Substitutions in an antibody Fv against a DUF4404 protein

The target is a DUF4404 domain-containing protein from Gammaproteobacteria.

Target sequence, whose residues carry no prefix: MLPKEKIKGLISELHEKLSATDSSPEQDLLMAQLQAQLDSWEGPKPANGDIKDVVQELLEELEEKHPKAARVMLEILESLGHLGL

Starting Fv, with heavy (H:) and light (L:) chains each numbered sequentially: VH: DVQLQESGPSLVKPSQTLSLTCSVTGDSVSRRIWSWIRKFPGNRLEYMGYVNYSGSAYYNPSLKSRISITRDTSKNQYYLDLNSVTTEDTATYYCANLNLYYWGQGTLVTVSA VL: DIVLTQSPATLSVTPGNSVSLSCRASQSINDKLHWYQQKSHESPRLLIKYASTLQSGIPSRFSGSGSGTDFTLSINSVETEDFGMYFCQQLEQLPLTFGGGTKLEIK

Predicted complex (target, then binder):
Amino acid sequence: MLPKEKIKGLISELHEKLSATDSSPEQDLLMAQLQAQLDSWEGPKPANGDIKDVVQELLEELEEKHPKAARVMLEILESLGHLGL
Amino acid sequence: DVQLQESGPSLVKPSQTLSLTCSVTGDSVSRRIWSWIRKFPGNRLEYMGYVNYSGSAYYNPSLKSRISITRDTSKNQYYLDLNSVTTEDTATYYCANLNLYYWGQGTLVTVSA
Amino acid sequence: DIVLTQSPATLSVTPGNSVSLSCRASQSINDKLHWYQQKSHESPRLLIKYASTLQSGIPSRFSGSGSGTDFTLSINSVETEDFGMYFCQQLEQLPLTFGGGTKLEIK
Repeated sequence: MLPKEKIKGLISELHEKLSATDSSPEQDLLMAQLQAQLDSWEGPKPANGDIKDVVQELLEELEEKHPKAARVMLEILESLGHLGL
Repeated sequence: DVQLQESGPSLVKPSQTLSLTCSVTGDSVSRRIWSWIRKFPGNRLEYMGYVNYSGSAYYNPSLKSRISITRDTSKNQYYLDLNSVTTEDTATYYCANLNLYYWGQGTLVTVSA
Repeated sequence: DIVLTQSPATLSVTPGNSVSLSCRASQSINDKLHWYQQKSHESPRLLIKYASTLQSGIPSRFSGSGSGTDFTLSINSVETEDFGMYFCQQLEQLPLTFGGGTKLEIK
């Protein structure tokens, strides 16, 4: 599986886990920013480290309240690390 | 590609409820967070609010007592209801995703007696 | 609410010259600022994402810079199709807010 396709699947899984719970406006804004980073990803690697920064910020927001979503986000970070981020 | 289209009345009388529909194609309304924005005469833009993945809404505090944003996943649409309108609510209304990357064409709504 | 102040309100330019448009935030928004162009009777068109990232399909004569509170949209060698309104928009916090706009018009 291409790294971009793996990350798309992980973000889809993240949406699923979060849609079953109440979310704060801060989570919603960060999730939208994450989707925006995915939408703008045109090549085999992201253009810069902004997607990693959004994922890290979202992880900090979610890790205590949403441990299952936090595990998905850690997988996203690991996959981004394999792309050199 | 995601496409958005507003529909609804172009003329609403004061004190009535302004009701608009956004039809979404190219993606499921349940997969993104969807917004309403309006542009007043004189080019001022105001973010009105959104409906999120679970169907919960956020409203700009300036509109909180008057606004409702809902969705219907079976029709792939989301909606704006703005209560008790006045002439100051005359604006072009846009649907968009929360990121504001995809915008509808806009629909002018005039509030006039 | 985060206030975005755009200046100048109107900018007159002869085609072929270069211009810069300013957007200032009332508090730090890091790089979470987008630039839009809007022509009469059209929807906003995204030009620049996250202060400096050129949107796909936008001519390279457009560029963005800045972070924190001070942001600039630059247009090298303005073309006749570039005239219209330009807005900045922040996505650091809700509600999302827009600048008051800069009208770019022919001199």

All structures and binding effects described here are computed predictions, not laboratory measurements.

The first variant, H:Ser54Ala/H:Leu98Arg, is a large step backward in predicted binding from the starting design, which remains the parent sequence. In the parent, H:Ser54 of CDR-H2 rests against Ser19, and H:Leu98 of CDR-H3 lies on Leu29 and Ala32. The variant cannot be placed reliably on the target. Burying a charged arginine against that nonpolar patch is a plausible cause, though its effect cannot be separated from the alanine's.

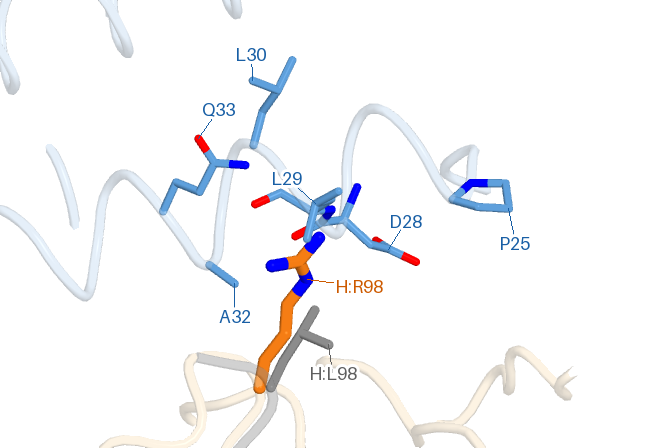
H:Leu98Arg is overlaid on the parent's pose near target Leu29 and Ala32, with the old side chain gray, the new one orange and target residues blue. Here and below, any dashes link polar atoms that lie close in one sampled model; a bond that most other predictions lack is treated as absent in the text.

Incorporating H:Arg32His/H:Tyr102His is predicted to leave affinity about the same, so the parent sequence stays. H:Arg32 in CDR-H1 lies against Gln35 and forms a salt bridge with Asp39, whereas the shorter, mostly neutral histidine only grazes Gln35. Position H:102 loses its faint contact with Asp39, and H:Tyr53 its hydrogen bond to His15. These interactions apparently contribute little overall.

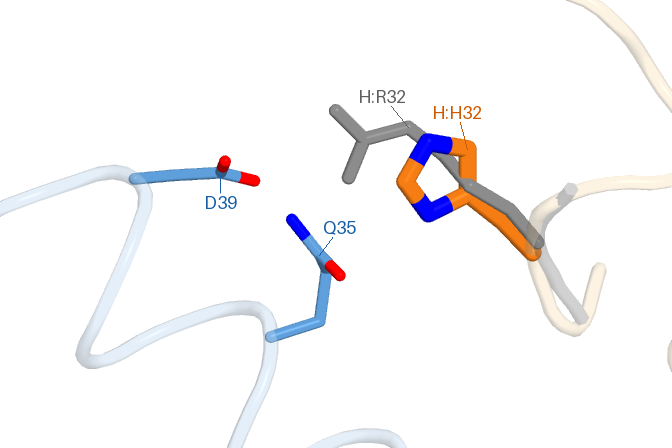
H:Arg32His is shown with target Gln35 and Asp39.

The model suggests that H:Leu98Trp/H:Asn99Leu leaves affinity lower than before, and the pair is dropped. In the parent's CDR-H3, H:Leu98 covers Leu29 and Ala32, while H:Asn99 contacts Ala32 and Ala36 and hydrogen bonds to the Ala32 backbone. No dependable binding arrangement emerges for the variant. Tryptophan may be too bulky to fit against this helix, but this result alone cannot apportion the loss.

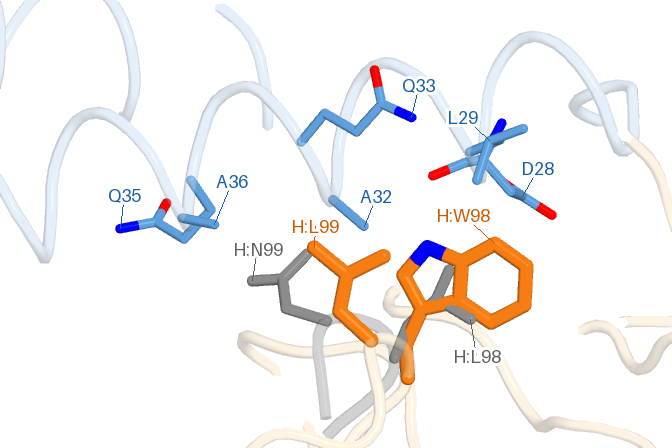
H:Leu98Trp/H:Asn99Leu is shown with target Leu29, Ala32, Gln33 and Ala36.

In terms of predicted binding, L:Asp31Arg/L:Gln93Arg is an improvement, and this variant becomes the parent sequence. L:Asp31 in CDR-L1 sits close to the target's Asp50, and arginine turns that pairing of negative charges into a salt bridge. Position L:93 in CDR-L3 only brushes Leu29 before and after, so the charge reversal is the likelier explanation, although it is not tested alone. The gain comes even as L:Glu92 ends up near the like-charged Glu57 and H:Tyr53 loses its hydrogen bond to His15.

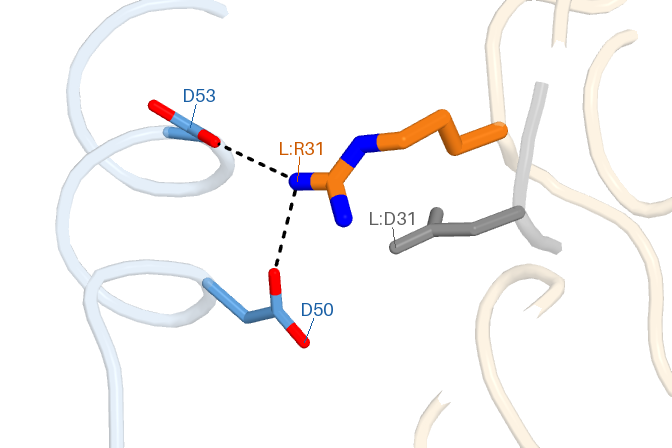
L:Asp31Arg is shown with target Asp50 and Asp53.

Incorporating H:Asn52Leu is expected to reduce affinity, and it is not kept. H:Asn52 in CDR-H2 hydrogen bonds to Ser23 and Asp28. Leucine is similar in size, but its side chain cannot make those bonds. The Fv adopts a different pose, with the leucine against Glu57, which suggests that the asparagine helps set where the antibody sits.

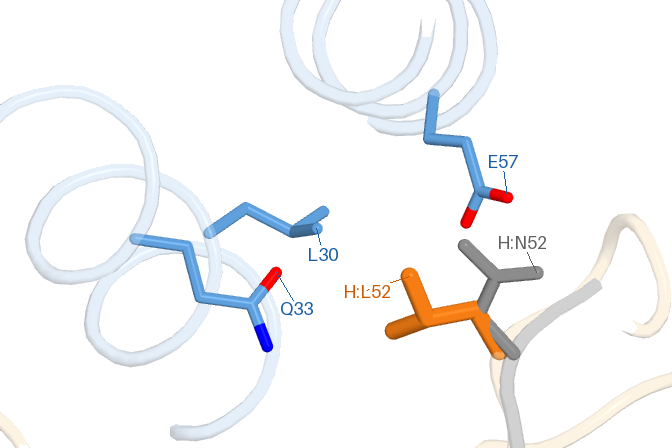
H:Asn52Leu is shown with the parent overlaid on the variant's pose, near target Leu30, Gln33 and Glu57.

The model suggests that L:Tyr50Phe raises affinity, and it joins the parent sequence. The CDR-L2 tyrosine only skims Gln33, Gln37 and Asp50, whereas phenylalanine settles against Ala36 and Gln37. Removing the hydroxyl probably lets the ring approach the helix without burying a polar group. Meanwhile, H:Arg32 loses its salt bridge to Asp39, H:Tyr53 its contact with Met31, and H:Leu98 its contact with Leu29, so a better design need not preserve every interaction.

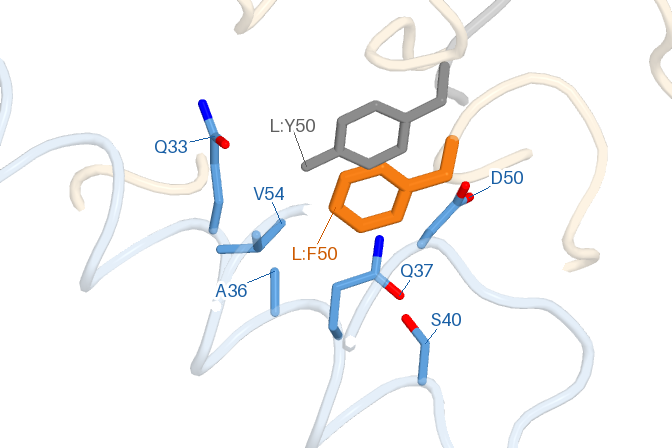
L:Tyr50Phe is shown with target Gln33, Ala36, Gln37 and Asp50.

For predicted binding, H:Tyr50Trp/H:Tyr58Ile is a step backward, and both CDR-H2 tyrosines stay. Tryptophan preserves the packing and hydrogen bond of H:Tyr50 with Asp28 and also reaches Pro25, while isoleucine meets Pro25 as H:Tyr58 does. Elsewhere, L:Phe50 gains contact with Gln33 and L:Leu96 with Leu29. The contacts do not explain this loss.

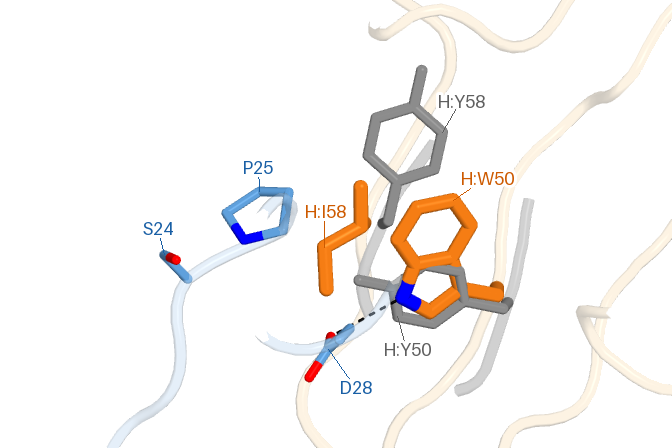
H:Tyr50Trp/H:Tyr58Ile is shown with target Ser24, Pro25 and Asp28.

Incorporating H:Tyr58Arg/L:Leu96Phe is predicted to reduce affinity, so the parent sequence stands. Arginine exchanges the tyrosine's packing on Pro25 for a salt bridge to Asp22 and a hydrogen bond to the Ser23 backbone, and phenylalanine in CDR-L3 firms up a marginal contact with Leu29. The pose shifts, however. H:Arg32 and H:Tyr53 recover contacts, but L:Lys32 lets go of Gln33 and H:Asn99 loses its hydrogen bond to Ala32. The hold on this helix may be worth more than the new interactions.

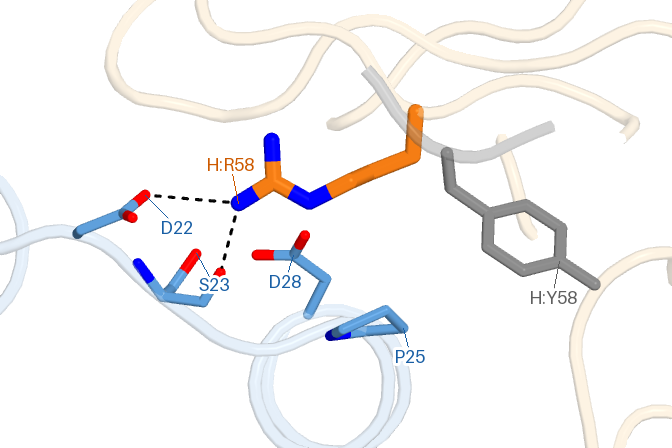
H:Tyr58Arg is shown with target Asp22, Ser23, Pro25 and Asp28.

The model suggests that L:Lys32Ala leaves affinity far lower than before, and it is discarded. This CDR-L1 lysine lies along Gln33, hydrogen bonds to it and forms a salt bridge with Glu57. Alanine makes no lasting contact, and H:Asn99 also loses its hold on Ala32. As a lone substitution, this is good evidence that the lysine's reach and charged tip anchor the modelled interface.

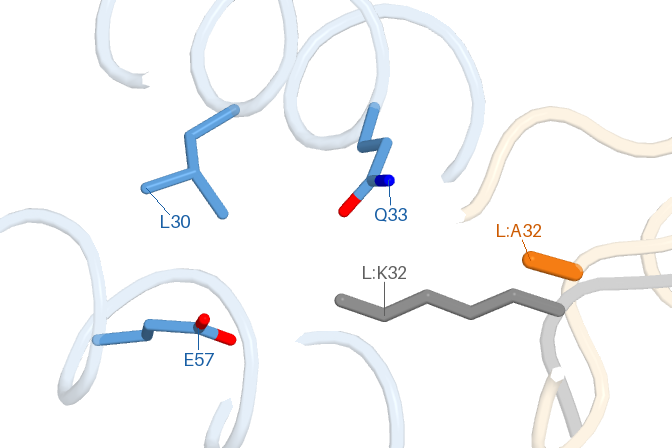
L:Lys32Ala is shown with target Leu30, Gln33 and Glu57.

In terms of computed binding, H:Ser54His is an improvement over the parent sequence and is carried forward. In the current parent, this CDR-H2 serine has no consistent contact with the target. Histidine hydrogen bonds to the backbone of Ser19 and Thr21 and nestles against both residues and Asp22. Its larger polar ring seems to span a gap that serine leaves open, where a target helix gives way to a loop.

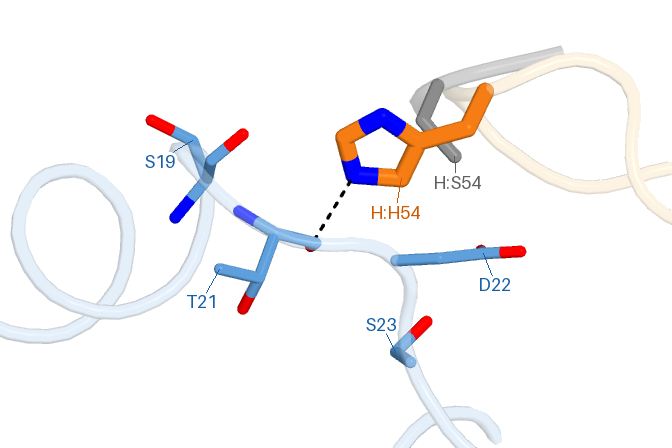
H:Ser54His is shown with target Ser19, Thr21, Asp22 and Ser23.

Incorporating H:Tyr101Arg is not expected to alter affinity appreciably, and the tyrosine is retained. H:Tyr101 in CDR-H3 leans on Ala36, while arginine finds no stable partner on the target. That packing therefore appears to be a minor contribution.

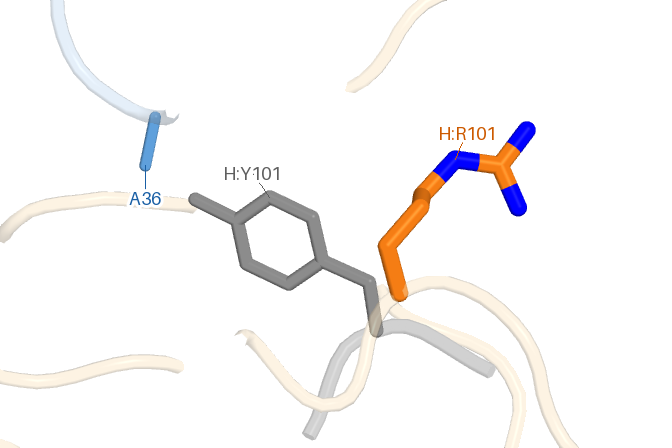
H:Tyr101Arg is shown with target Ala36.

The model puts affinity far lower with L:Arg31Asn/L:Leu91Ser, which is not adopted. The short, neutral asparagine gives up the salt bridge and scarcely reaches Asp50. In CDR-L3, position L:91 still hydrogen bonds to Gln33 through its backbone, but serine loses the leucine's packing there. L:Phe50 also slips off Ala36, and new heavy-chain contacts, including the H:Arg32 bridge to Asp39, do not compensate. Either substitution, or both, could be responsible.

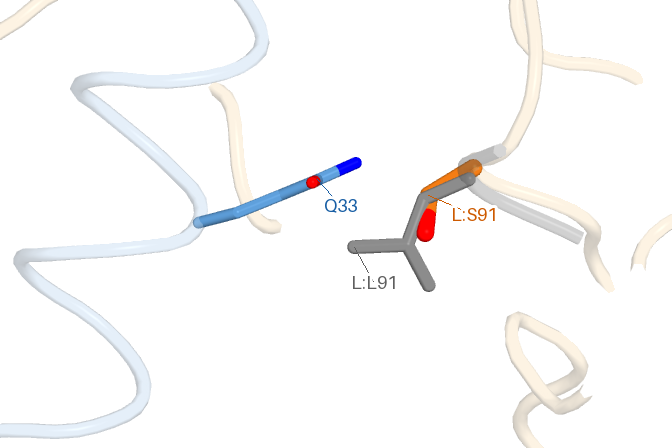
L:Leu91Ser is shown with target Gln33.

In predicted binding, L:Lys32Ala/L:Leu91Gln is a large step backward, leaving the parent sequence unchanged. Alanine again removes the lysine's interactions with Gln33 and Glu57. Glutamine at L:91 makes only glancing contact with Leu29 and Gln33, without the earlier packing or backbone hydrogen bond. Because L:Lys32Ala is very damaging alone, this variant says little about the glutamine's own cost.

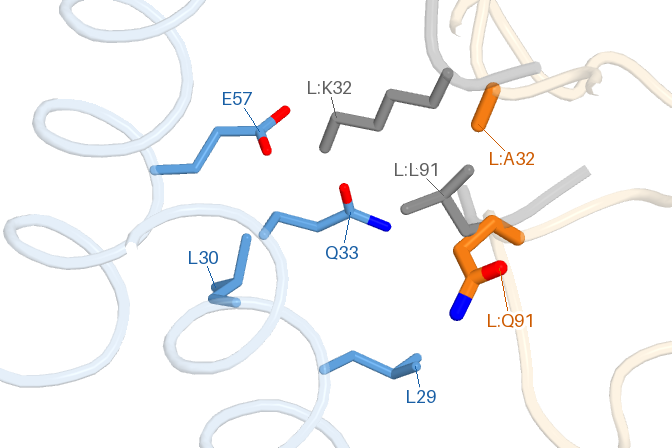
L:Lys32Ala/L:Leu91Gln is shown with target Leu29, Leu30, Gln33 and Glu57.

Incorporating H:Asn52Asp is predicted to reduce affinity sharply, so asparagine stays. In the current parent, its amide hydrogen bonds to Asp22, Ser23 and Asp28, whereas the variant has no well-defined pose. Aspartate has nearly the same shape, but it replaces a hydrogen bond donor with a negative charge beside acidic residues. Together with the leucine result, this suggests that the site needs a donor and that matching size is not enough.

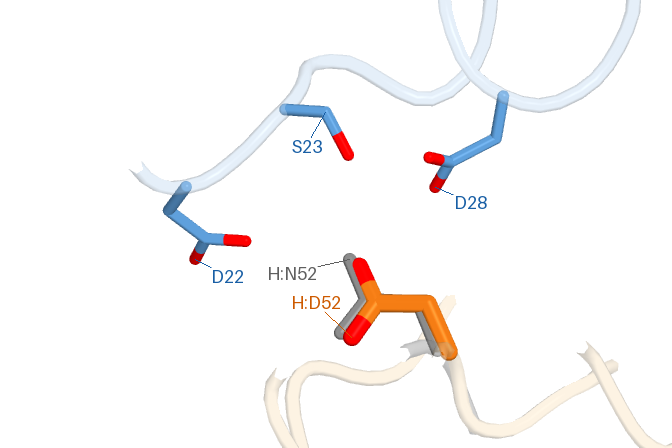
H:Asn52Asp is overlaid on the parent's pose near target Asp22, Ser23 and Asp28.

The model suggests that H:Asn52Tyr/L:Phe50His leaves affinity much lower than before, and neither substitution is kept. The variant's placement is too uncertain to assign contacts. Tyrosine is probably too large for the asparagine's niche among Asp22, Ser23 and Asp28, and the more polar histidine may fit Ala36 and Gln37 less well than phenylalanine. Their separate effects are unknown.

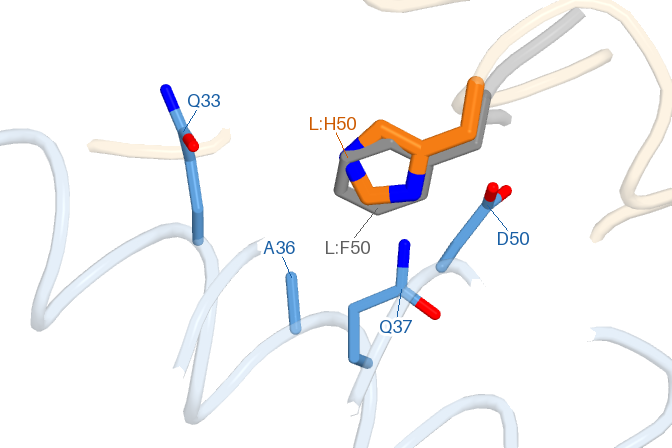
L:Phe50His is overlaid on the parent's pose near target Gln33, Ala36, Gln37 and Asp50.

In terms of modelled binding, L:Arg31Lys/L:Lys32Asn falls far behind the parent sequence and is set aside. Lysine at L:31 keeps the positive charge, yet loses the salt bridge and hardly meets Asp50. Asparagine at L:32 only grazes Gln33 and cannot form the salt bridge with Glu57. Extra contacts from H:Asn52 and H:His54, and relief of the like-charge pairing at L:Glu92, do not make up the difference. Side-chain geometry in CDR-L1 probably matters along with charge.

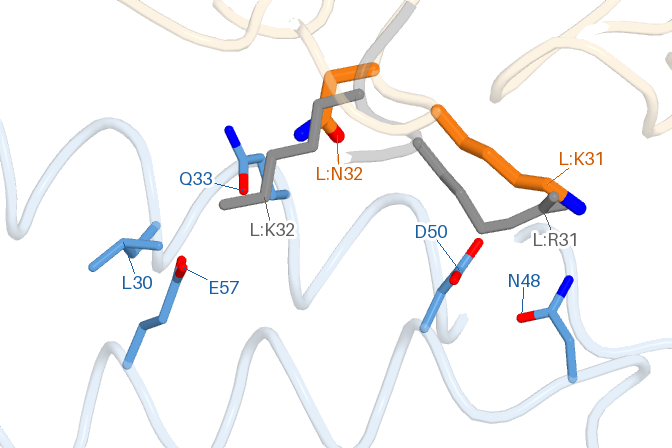
L:Arg31Lys/L:Lys32Asn is shown with target Gln33, Asn48, Asp50 and Glu57.

Incorporating H:Asn99Leu/L:Lys49Gln is predicted to boost affinity, and both substitutions are kept. Leucine gives up the asparagine's hydrogen bond to the Ala32 backbone but lies against Gln33 as well as Ala32. At framework position L:49, glutamine hydrogen bonds to Ser40 just as lysine does, while the neighbouring L:Phe50 loses contact with Ala36. The gain could reflect broader nonpolar packing, removal of a charge at the interface, or both. It also points to tryptophan as the likelier problem in H:Leu98Trp/H:Asn99Leu, although the parent differs.

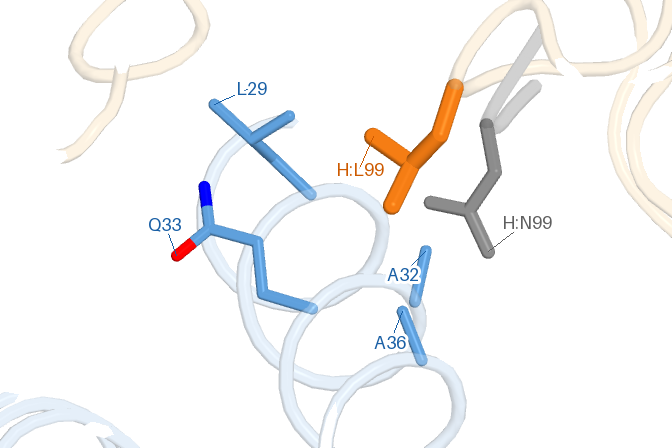
H:Asn99Leu is shown with target Leu29, Ala32, Gln33 and Ala36.

This variant is the best design overall, with a confidently modelled interface and far better predicted binding than the start. It carries H:Ser54His/H:Asn99Leu/L:Asp31Arg/L:Lys49Gln/L:Tyr50Phe/L:Gln93Arg.

Final sequence: VH: DVQLQESGPSLVKPSQTLSLTCSVTGDSVSRRIWSWIRKFPGNRLEYMGYVNYHGSAYYNPSLKSRISITRDTSKNQYYLDLNSVTTEDTATYYCANLLLYYWGQGTLVTVSA VL: DIVLTQSPATLSVTPGNSVSLSCRASQSINRKLHWYQQKSHESPRLLIQFASTLQSGIPSRFSGSGSGTDFTLSINSVETEDFGMYFCQQLERLPLTFGGGTKLEIK

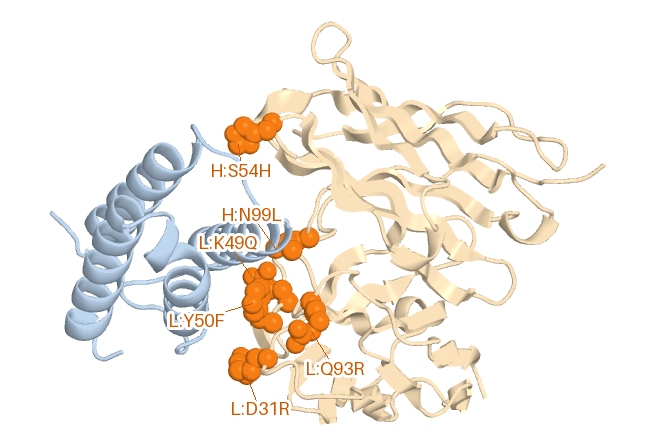
The final complex is shown with the target pale blue, the binder pale orange and side chains that differ from the start as orange spheres.

The predictions favor a binder that meets this target's acidic residues with long, positive side chains and packs closely around the helix bearing Ala32 and Gln33. On the light chain, that means lysine at L:32 for Gln33 and Glu57, arginine at L:31 for Asp50, leucine at L:91 against Gln33, and a nonpolar ring at L:50 against Gln33 and Gln37. In CDR-H3, leucines suit H:98 and H:99, the latter favored in combination with glutamine at L:49.

In CDR-H2, the predictions favor a small, neutral hydrogen bond donor at H:52, where asparagine serves Ser23 and Asp28, and histidine at H:54 to reach the backbone at Ser19. Tyrosines at H:50 and H:58 cover Asp28 and Pro25. Positions H:32, H:101 and H:102 appear more tolerant. The changes to avoid are negative charge at H:52 or L:31, a shorter side chain at L:32, a nonpolar one at H:52, and probably large or charged replacements at H:98.